# A nanobody on the strands of a DUF6503 protein

The starting design is a nanobody (VHH) that sits mainly on the strands of its target, a DUF6503 family protein from Flavobacteriaceae.

Target: MKKSILLLFILFTTNYSFSQEITGQELLEKAIQYHDPNGNWETFNSTFFVTMKTPNKPDRYSTIKIDLPNQYFQVQATQDKKITNYILDKGKCEILFNGKTPTEKEQKENSLNCDRANLYKNYYV

Starting nanobody: QVQLQESGGGLVQAGGSLRLSCATSTHINHIAAMAWFRQAPGKEREFVAVLRRSGDSTDYANSVKNRFTISRDNAKNTVYLQMNSLKPEDTAVYYCAAPVFITDSLRESSFDNWGQGTQVTVSS

Folding the sequences together gives this model.
Amino acid sequence: MKKSILLLFILFTTNYSFSQEITGQELLEKAIQYHDPNGNWETFNSTFFVTMKTPNKPDRYSTIKIDLPNQYFQVQATQDKKITNYILDKGKCEILFNGKTPTEKEQKENSLNCDRANLYKNYYV
Amino acid sequence: QVQLQESGGGLVQAGGSLRLSCATSTHINHIAAMAWFRQAPGKEREFVAVLRRSGDSTDYANSVKNRFTISRDNAKNTVYLQMNSLKPEDTAVYYCAAPVFITDSLRESSFDNWGQGTQVTVSS
């Protein structure tokens, strides 16, 4: 499954405008080396902070937890006075807005959905 | 790991005031909530006050309501506990605490990072 996703992504992004000789297996191996040069990524369990500064927008303060042995990912993002949590726990998605289950209106207004939770996971993991 | 350090404790007469400070090692906007707990000799640690990052939400233990005020100073990465009209029963070690992630729970088990504590002694 990951190989197929990586191959599709490479094919779409390169779209034959460029010569690409990297297979999906090779790309996966290079990404693993980038994140885990000593082969320890499978046991990675850490919590860290990211601050994103964007011109003309409030700073976004994120706390990210990655616990690969337990298949757990969480990002808490604070921007302005909104706190959003995206949780992926053994494939189960949960979203909190200001610490509570968001209403349907809050979900739409703030784009709170599990596709976004997976986008954050793929970005940090 | 968030490091928390309390200061401002001391000896004060009943009816007096103290302001406790809790400094954080990370930018305070990464911290979803900051709470104060206290532990008197021979007792379990108990909740005192919490300030949530949403900016609008504070809660207080009934025993300190209207006497204590929790606040923050973002520029100094510091949370304060202003304690007024102090009573001998307020004598305790005061701890600041923060969860890694937002929580509505006031139980100490929901808080992951703790300071070393600062002693407050209120004499009669």
């Amino acid at each position: 499954m990951k190989k197929s996703i990586l191959l599709l992504f490479i094919l779409f992004t390169t779209n034959y405008s460029f010569s690409q000789e990297i297979t999906g297996q090779e790309l996966l191996e290079k990404a693993i080396q980038y994140h885990d040069p000593n082969g320890n990524w499978e046991t990675f369990n850490s919590t860290f902070f990211v601050t994103m500064k964007t011109p003309n927008k409030p700073d976004r303060y994120s706390t990210i937890k990655i616990d690969l042995p337990n298949q757990y990912f969480q990002v808490q993002a604070t921007q302005d006075k909104k706190i959003t949590n995206y949780i992926l726990d053994k494939g189960k998605c949960e979203i909190l807005f200001n610490g509570k289950t968001p209403t349907e209106k809050e979900q739409k207004e703030n784009s709170l959905n599990c596709d976004r939770a997976n986008l954050y996971k793929n970005y940090y993991v | 790991q968030v490091q928390l350090q309390e200061s401002g404790g001391g000896l004060v007469q009943a009816g007096g005031s103290l302001r406790l400070s809790c400094a954080t090692s990370t930018h305070i906007n990464h911290i979803a909530a900051m709470a104060w707990f206290r532990q008197a000799p021979g007792k379990e640690r108990e909740f005192v006050a919490v300030l949530r990052r949403s900016g609008d939400s504070t809660d207080y233990a009934n025993s300190v309501k209207n006497r204590f005020t929790i606040s923050r100073d973002n520029a100094k990465n510091t949370v304060y506990l202003q304690m007024n009209s102090l009573k001998p029963e307020d004598t305790a070690v005061y701890y600041c605490a923060a969860p890694v992630f937002i929580t509505d729970s006031l139980r100490e088990s929901s808080f992951d990072n703790w300071g070393q504590g600062t002693q407050v002694t209120v004499s009669s």

Residues are numbered sequentially along each chain, not by an antibody scheme. In CDR1, His27 and Asn29 lie against the target's Tyr61, with His30 anchored beside them. Arg53 of CDR2 rests on the target's Thr78 and Ile83, while CDR3 supplies Phe101 and Ile102. Framework Val2 meets the target's Phe49.

Every structure and outcome here is a computer prediction, and none is a measurement. Each variant is compared with the working design, the best one so far.

## The CDR1 and CDR3 contacts

Q: The binder's His30 packs against target Phe49, Tyr61 and Ser62 and hydrogen-bonds to Thr51 and the Val50 backbone. Its Ile102 lies on target Ile83, Asn98 and Gly99, with a backbone hydrogen bond to Gln76. What do His30Phe and Ile102Pro do together?

A: Computed binding drops sharply, and no reliable pose emerges. Phenylalanine lacks histidine's hydrogen-bonding nitrogens and proline has no backbone NH, so either substitution could be responsible.

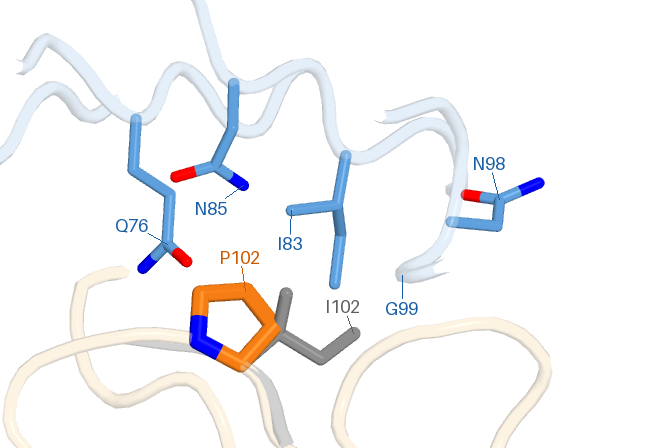
Ile102Pro, overlaid on the earlier pose near target Gln76, Ile83 and Asn98, with the old side chain gray, the new one orange and target residues blue. Throughout, dashed lines are the polar contacts of just the one model drawn; the text counts only contacts that most of the models share.

Q: Phe101 in the binder's CDR3 spreads across target Thr63, Lys65, Gln74 and Gln76. How does Phe101Ile fare?

A: Computed binding goes far down, and the variant cannot be placed with confidence. Hydrophobicity alone is apparently not enough. A flat ring probably covers the carbon portions of these polar side chains in a way that branched isoleucine cannot.

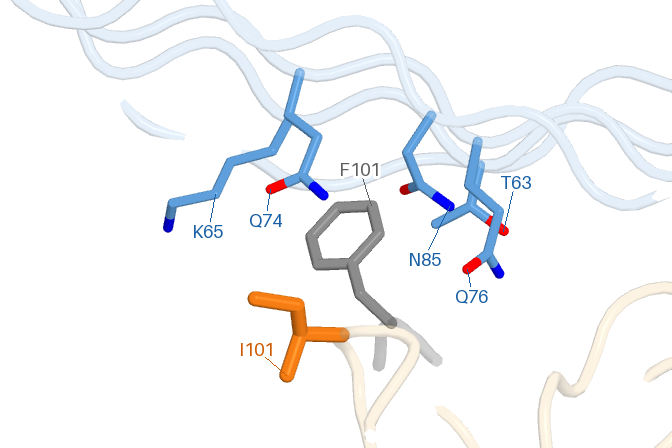
Phe101Ile, overlaid on the earlier pose beside target Thr63, Lys65, Gln74 and Gln76.

Q: What about Phe101Tyr on that same patch, along with His27Phe, where the binder's histidine leans on target Tyr61?

A: The pair brings a large fall in computed binding and leaves the pose uncertain. Both positions stay aromatic, but one gains a hydroxyl and the other loses its polar atoms. Their effects cannot be separated.

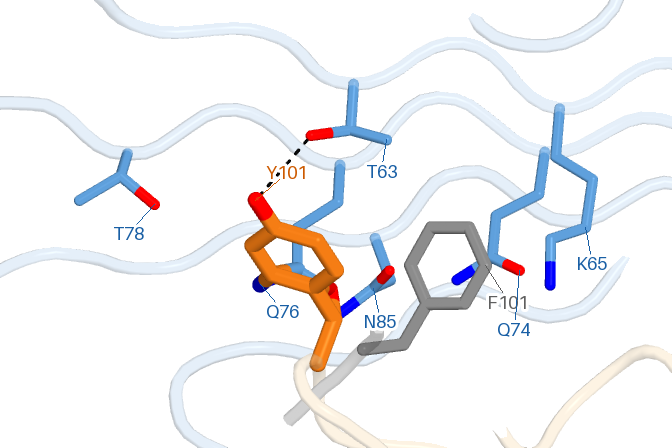
Phe101Tyr with target Thr63, Lys65, Gln74 and Gln76.

Q: Ser54 in the binder's CDR2 only grazes target Lys81 and Ile83. What follows from Ser54Arg plus Phe101Trp, on the target's Thr63 and Gln74 patch?

A: Computed binding is much lower, with no dependable model of the complex. Tryptophan may be too large for the patch, or arginine may be repelled by target Lys81.

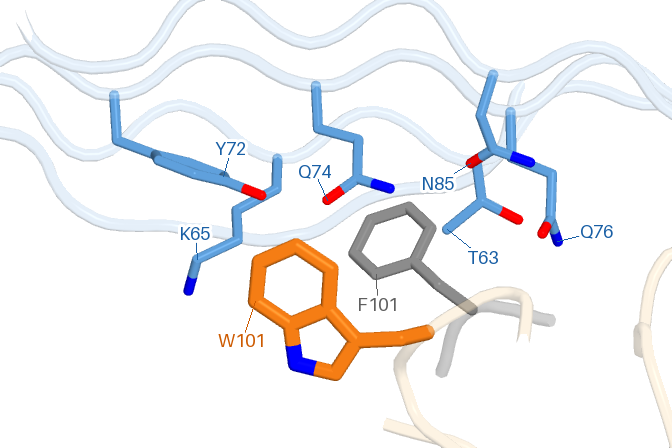
Phe101Trp, overlaid on the earlier pose among target Thr63, Lys65, Tyr72 and Gln74.

Q: The binder's Asn29 rests on target Tyr61, and its Ile102 on target Ile83, Asn98 and Gly99. How do Asn29Ile and Ile102Gln affect the design?

A: Down goes computed binding, by a wide margin, and the pose is unresolved. Glutamine may suit the greasy Ile83 poorly, though a branched residue at position 29 could also disturb CDR1.

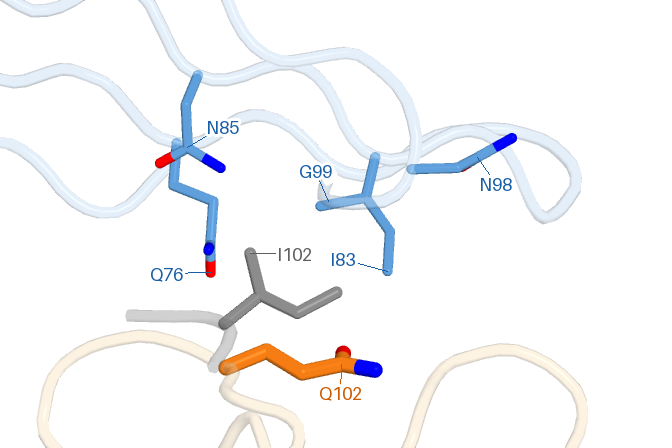
Ile102Gln near target Gln76, Ile83, Asn98 and Gly99.

Q: Phe101 and Ile102 together carry CDR3 from the target's Thr63 across to its Gly99. What happens with Phe101Leu and Ile102Arg?

A: Computed binding falls steeply, and no convincing placement appears. Losing the ring while adding a long charged chain may spoil both contacts. The starting sequence remains the working design.

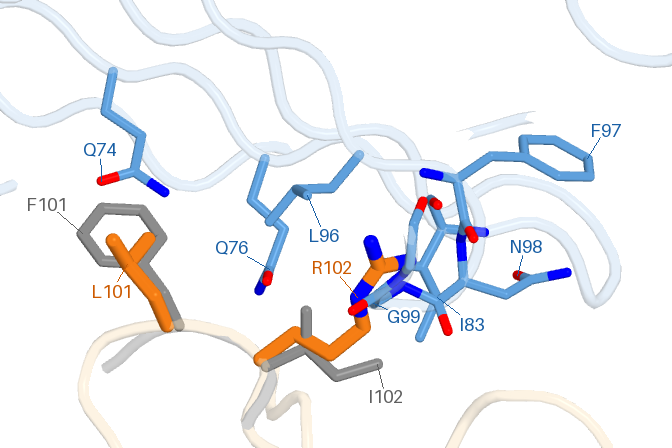
Phe101Leu and Ile102Arg, overlaid on the earlier pose near target Gln74, Gln76, Ile83 and Asn98.

## Near the target's loops

Q: Asp104 in the binder's CDR3 brushes target Gly99 and Lys100. What does the charge reversal Asp104Lys do?

A: Computed binding goes up, and this variant becomes the working design. The lysine holds no lasting contact with the target. The gains are in CDR1, where Thr26 meets target Phe49, and the backbones of Asn29 and His30 hydrogen-bond to target Thr78 and Thr63, respectively. A positive charge may suit the target's nearby Glu94, but the contacts do not explain the distant gains.

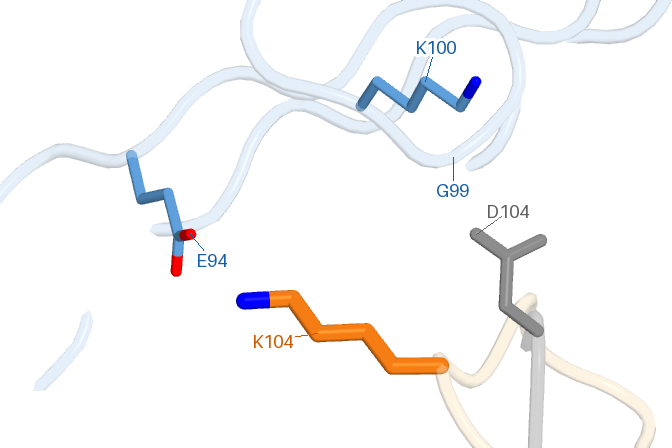
Asp104Lys with target Glu94, Gly99 and Lys100.

Q: The binder's Ser54 now lies against target Asn98. How does Ser54Asp compare?

A: Computed binding holds about level, so the substitution is not kept. The aspartate only skims target Lys81, Ile83 and Asn98, probably too loosely for its charge to help. A salt bridge appears between binder Lys104 and target Glu94 without a clear net benefit.

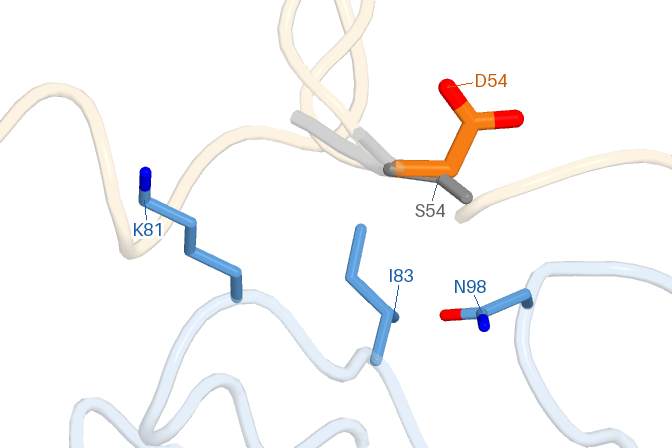
Ser54Asp beside target Lys81, Ile83 and Asn98.

Q: With the binder's Ser54 on target Asn98, and its Phe101 now reaching target Thr47 as well as the original patch, what comes of Ser54Arg and Phe101Tyr?

A: A large loss of computed binding follows, with no trustworthy pose. Each substitution has already appeared in another unfavorable pair, but neither has been tested alone, so the blame stays open.

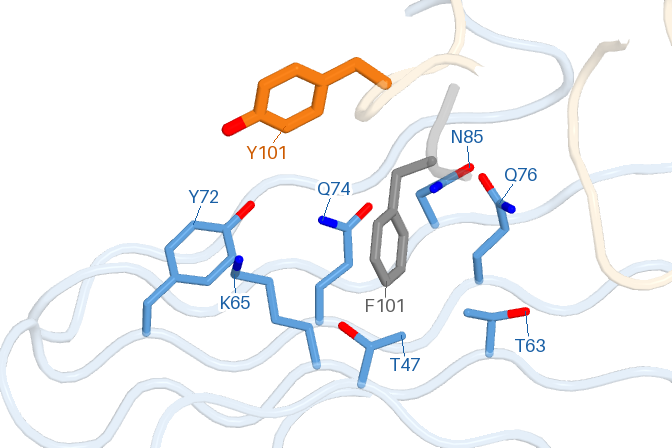
Phe101Tyr, overlaid on the earlier pose near target Thr47, Thr63, Lys65 and Gln74.

## Across the strand surface

Q: The binder's Asn29 packs on target Tyr61 and bonds through its backbone to Thr78. Its Arg53 now makes only glancing contact with target Thr78, Lys81 and Ile83. What is the effect of Asn29Gly with Arg53Trp?

A: Computed binding rises, and both substitutions enter the working design. Trp53 settles onto target Thr78 and Ile83, while Gly29 hardly reaches Tyr61 or Thr78. Binder Ser54 gains contact with target Ile83, and binder Lys104 pairs with target Glu94 and lies on Leu96. Binder His30 loses its bonds to target Thr51 and Thr63. A broad, uncharged ring plausibly suits Ile83 better than arginine does, although this pair cannot prove it.

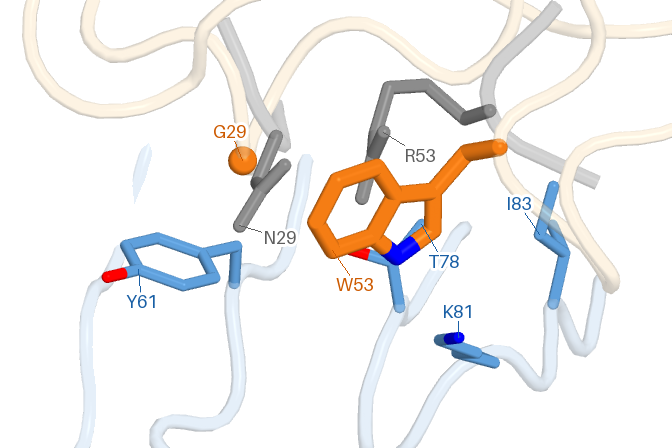
Arg53Trp and Asn29Gly with target Tyr61, Thr78, Lys81 and Ile83.

Q: Thr26 in CDR1 sits on target Phe49, and Phe101 in CDR3 still covers the target patch from Thr47 to Gln76. Where do Thr26Arg and Phe101Gly lead?

A: They send computed binding far down, and the complex has no well-defined arrangement. Glycine removes the whole ring and may loosen CDR3, though the arginine could contribute too.

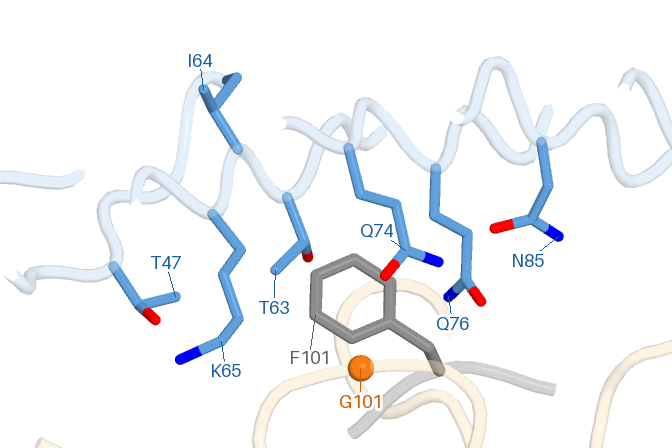
Phe101Gly among target Thr47, Thr63, Lys65, Gln74 and Gln76.

Q: The binder's Phe101 touches target Thr47, Thr63, Lys65, Gln74 and Gln76, all polar. How does Phe101Ser do on its own?

A: Computed binding goes down heavily. Serine hydrogen-bonds to target Gln74, and binder His30 regains its backbone bond to target Thr63, but the ring's packing is gone. A surface lined with polar residues can evidently favor broad coverage over an added hydrogen bond.

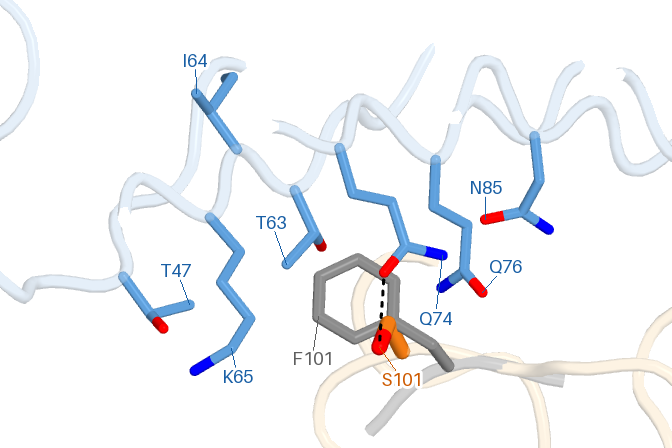
Phe101Ser among target Thr47, Thr63, Lys65, Gln74 and Gln76.

Q: The binder's Gly29 is in faint contact with target Tyr61 and Thr78, while its Ser54 lies on target Ile83 and Asn98. What do Gly29Asn and Ser54Asp bring?

A: Computed binding climbs, making this the working design. Asn29 recovers its packing on target Tyr61 and its backbone bond to Thr78, and His30 again bonds to target Thr51 and Thr63. Asp54 lies against target Lys81, an opposite charge. Trp53 leaves target Thr78 and hydrogen-bonds to the Lys81 backbone, while Lys104 loses its contacts with target Leu96 and Thr101.

Ser54Asp made little difference earlier, so the gain may come from restoring CDR1. The aspartate could also behave differently now that its neighbor is tryptophan.

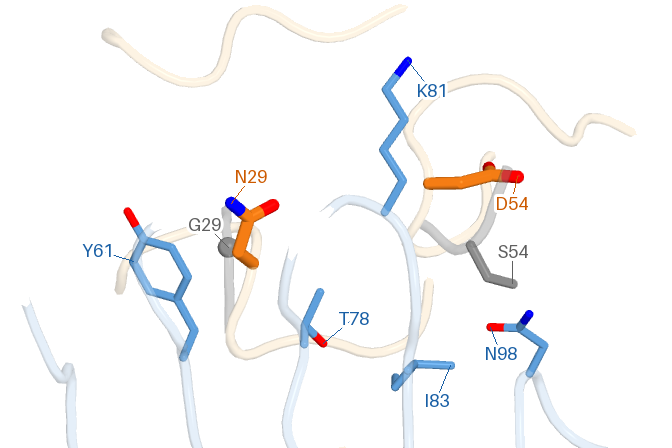
Ser54Asp and Gly29Asn with target Tyr61, Thr78, Lys81 and Asn98.

## Around the target's Ile83 and Tyr61

Q: The binder's Trp53 packs against target Lys82, Ile83 and Asn98, and hydrogen-bonds to Asn98 and the Lys81 backbone. Ala32 in CDR1 lightly touches target Gln76 and Ile83. How do Ala32Gly and Trp53Ile fare?

A: Computed binding goes down. Gly32 keeps the same faint contacts, but Ile53 only grazes target Thr78, Lys81 and Ile83. Binder Asp54 shifts from target Lys81 to Asn98, Ile102 leaves target Gly99, and Lys104 regains target Leu96 and Thr101. Losing tryptophan's broad face and ring NH is the likelier cause, though glycine may also loosen CDR1.

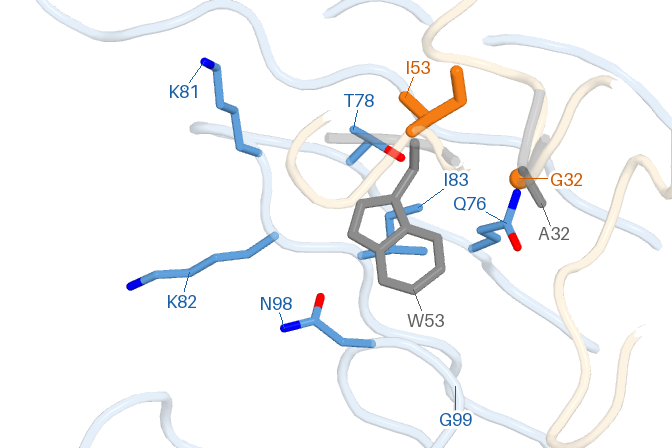
Trp53Ile and Ala32Gly near target Gln76, Lys81, Ile83 and Asn98.

Q: The binder's His27 both packs on and hydrogen-bonds to target Tyr61, and its Trp53 bridges target Lys81 and Asn98. What results from His27Asn with Trp53Leu?

A: The result is lower computed binding. Asn27 keeps the packing without the bond, and Leu53 rests only on target Thr78. Binder His30 loses its bonds to target Thr51 and Thr63, and Asp54 moves from target Lys81 to Ile83. New contacts, from binder Ala32 to target Ile83 and binder Arg52 to the target's Asn98 backbone, do not compensate. An aliphatic residue again seems a poor stand-in for tryptophan, although His27Asn may share responsibility.

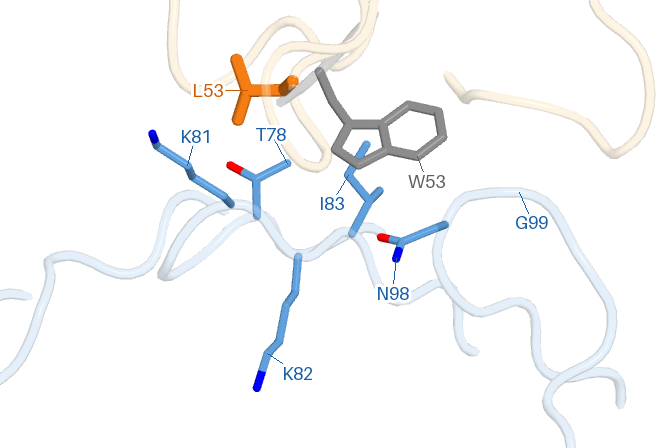
Trp53Leu near target Thr78, Lys81, Ile83 and Asn98.

Q: The binder's His30 lies on target Phe49, Tyr61 and Ser62, with hydrogen bonds to Thr51, Ser62 and Thr63. Its Phe101 spans the target patch from Thr47 to Gln76. What do His30Ile and Phe101Trp do?

A: Computed binding drops a long way. Ile30 still meets target Phe49 and Tyr61 but makes none of the hydrogen bonds. Trp101 covers the old patch except for target Thr47. In CDR2, Trp53 loses its bond to target Lys81 and its packing on Lys82 and Asn98, while Asp54 gains Asn98. The missing histidine network is a plausible cause, but the larger ring may also displace the binder.

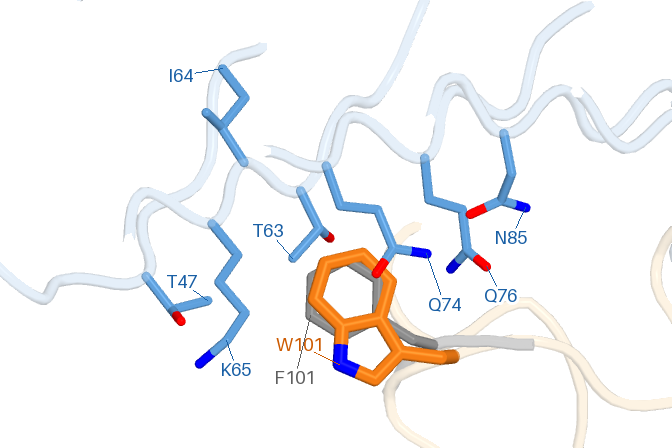
Phe101Trp among target Thr47, Thr63, Lys65, Gln74 and Gln76.

## What this target wants

The best design overall carries Arg53Trp, Ser54Asp and Asp104Lys, with Asn29 restored. Its computed binding is far above that of the start, and its interface is predicted with confidence.

Final nanobody: QVQLQESGGGLVQAGGSLRLSCATSTHINHIAAMAWFRQAPGKEREFVAVLRWDGDSTDYANSVKNRFTISRDNAKNTVYLQMNSLKPEDTAVYYCAAPVFITKSLRESSFDNWGQGTQVTVSS

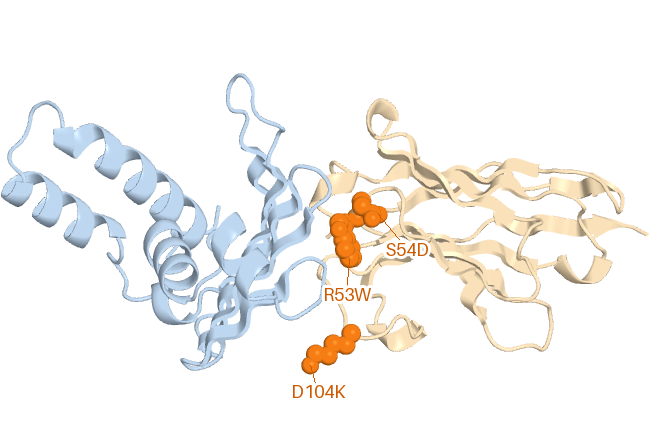
The whole final complex, with the target pale blue, the binder pale orange and side chains that differ from the start as orange spheres.

The predictions favor phenylalanine at binder position 101, covering target Thr47, Thr63, Lys65, Gln74 and Gln76. Isoleucine and serine each lower computed binding greatly on their own, and every pair that replaces this residue does too. On either side, Val100 and Ile102 hold target Gln76 through backbone hydrogen bonds.

In CDR1, they favor side chains that both pack and hydrogen-bond, with His27 on target Tyr61 and His30 among target Phe49, Thr51, Tyr61 and Ser62. Binder Asn29 and Thr26 add packing on those target aromatics.

In CDR2, they favor tryptophan at 53, against target Ile83 and Asn98, with acidic neighbors facing target Lys81: Asp54 lies against it and Asp56 forms a salt bridge. At the edge of CDR3, lysine is preferred to aspartate at 104, despite its shifting contacts.

The clearest thing to avoid is replacing the binder's Phe101. The predictions also discourage replacing its His27, His30 or Ile102, putting an aliphatic residue at 53 or placing arginine at 54, though that evidence comes only from paired substitutions.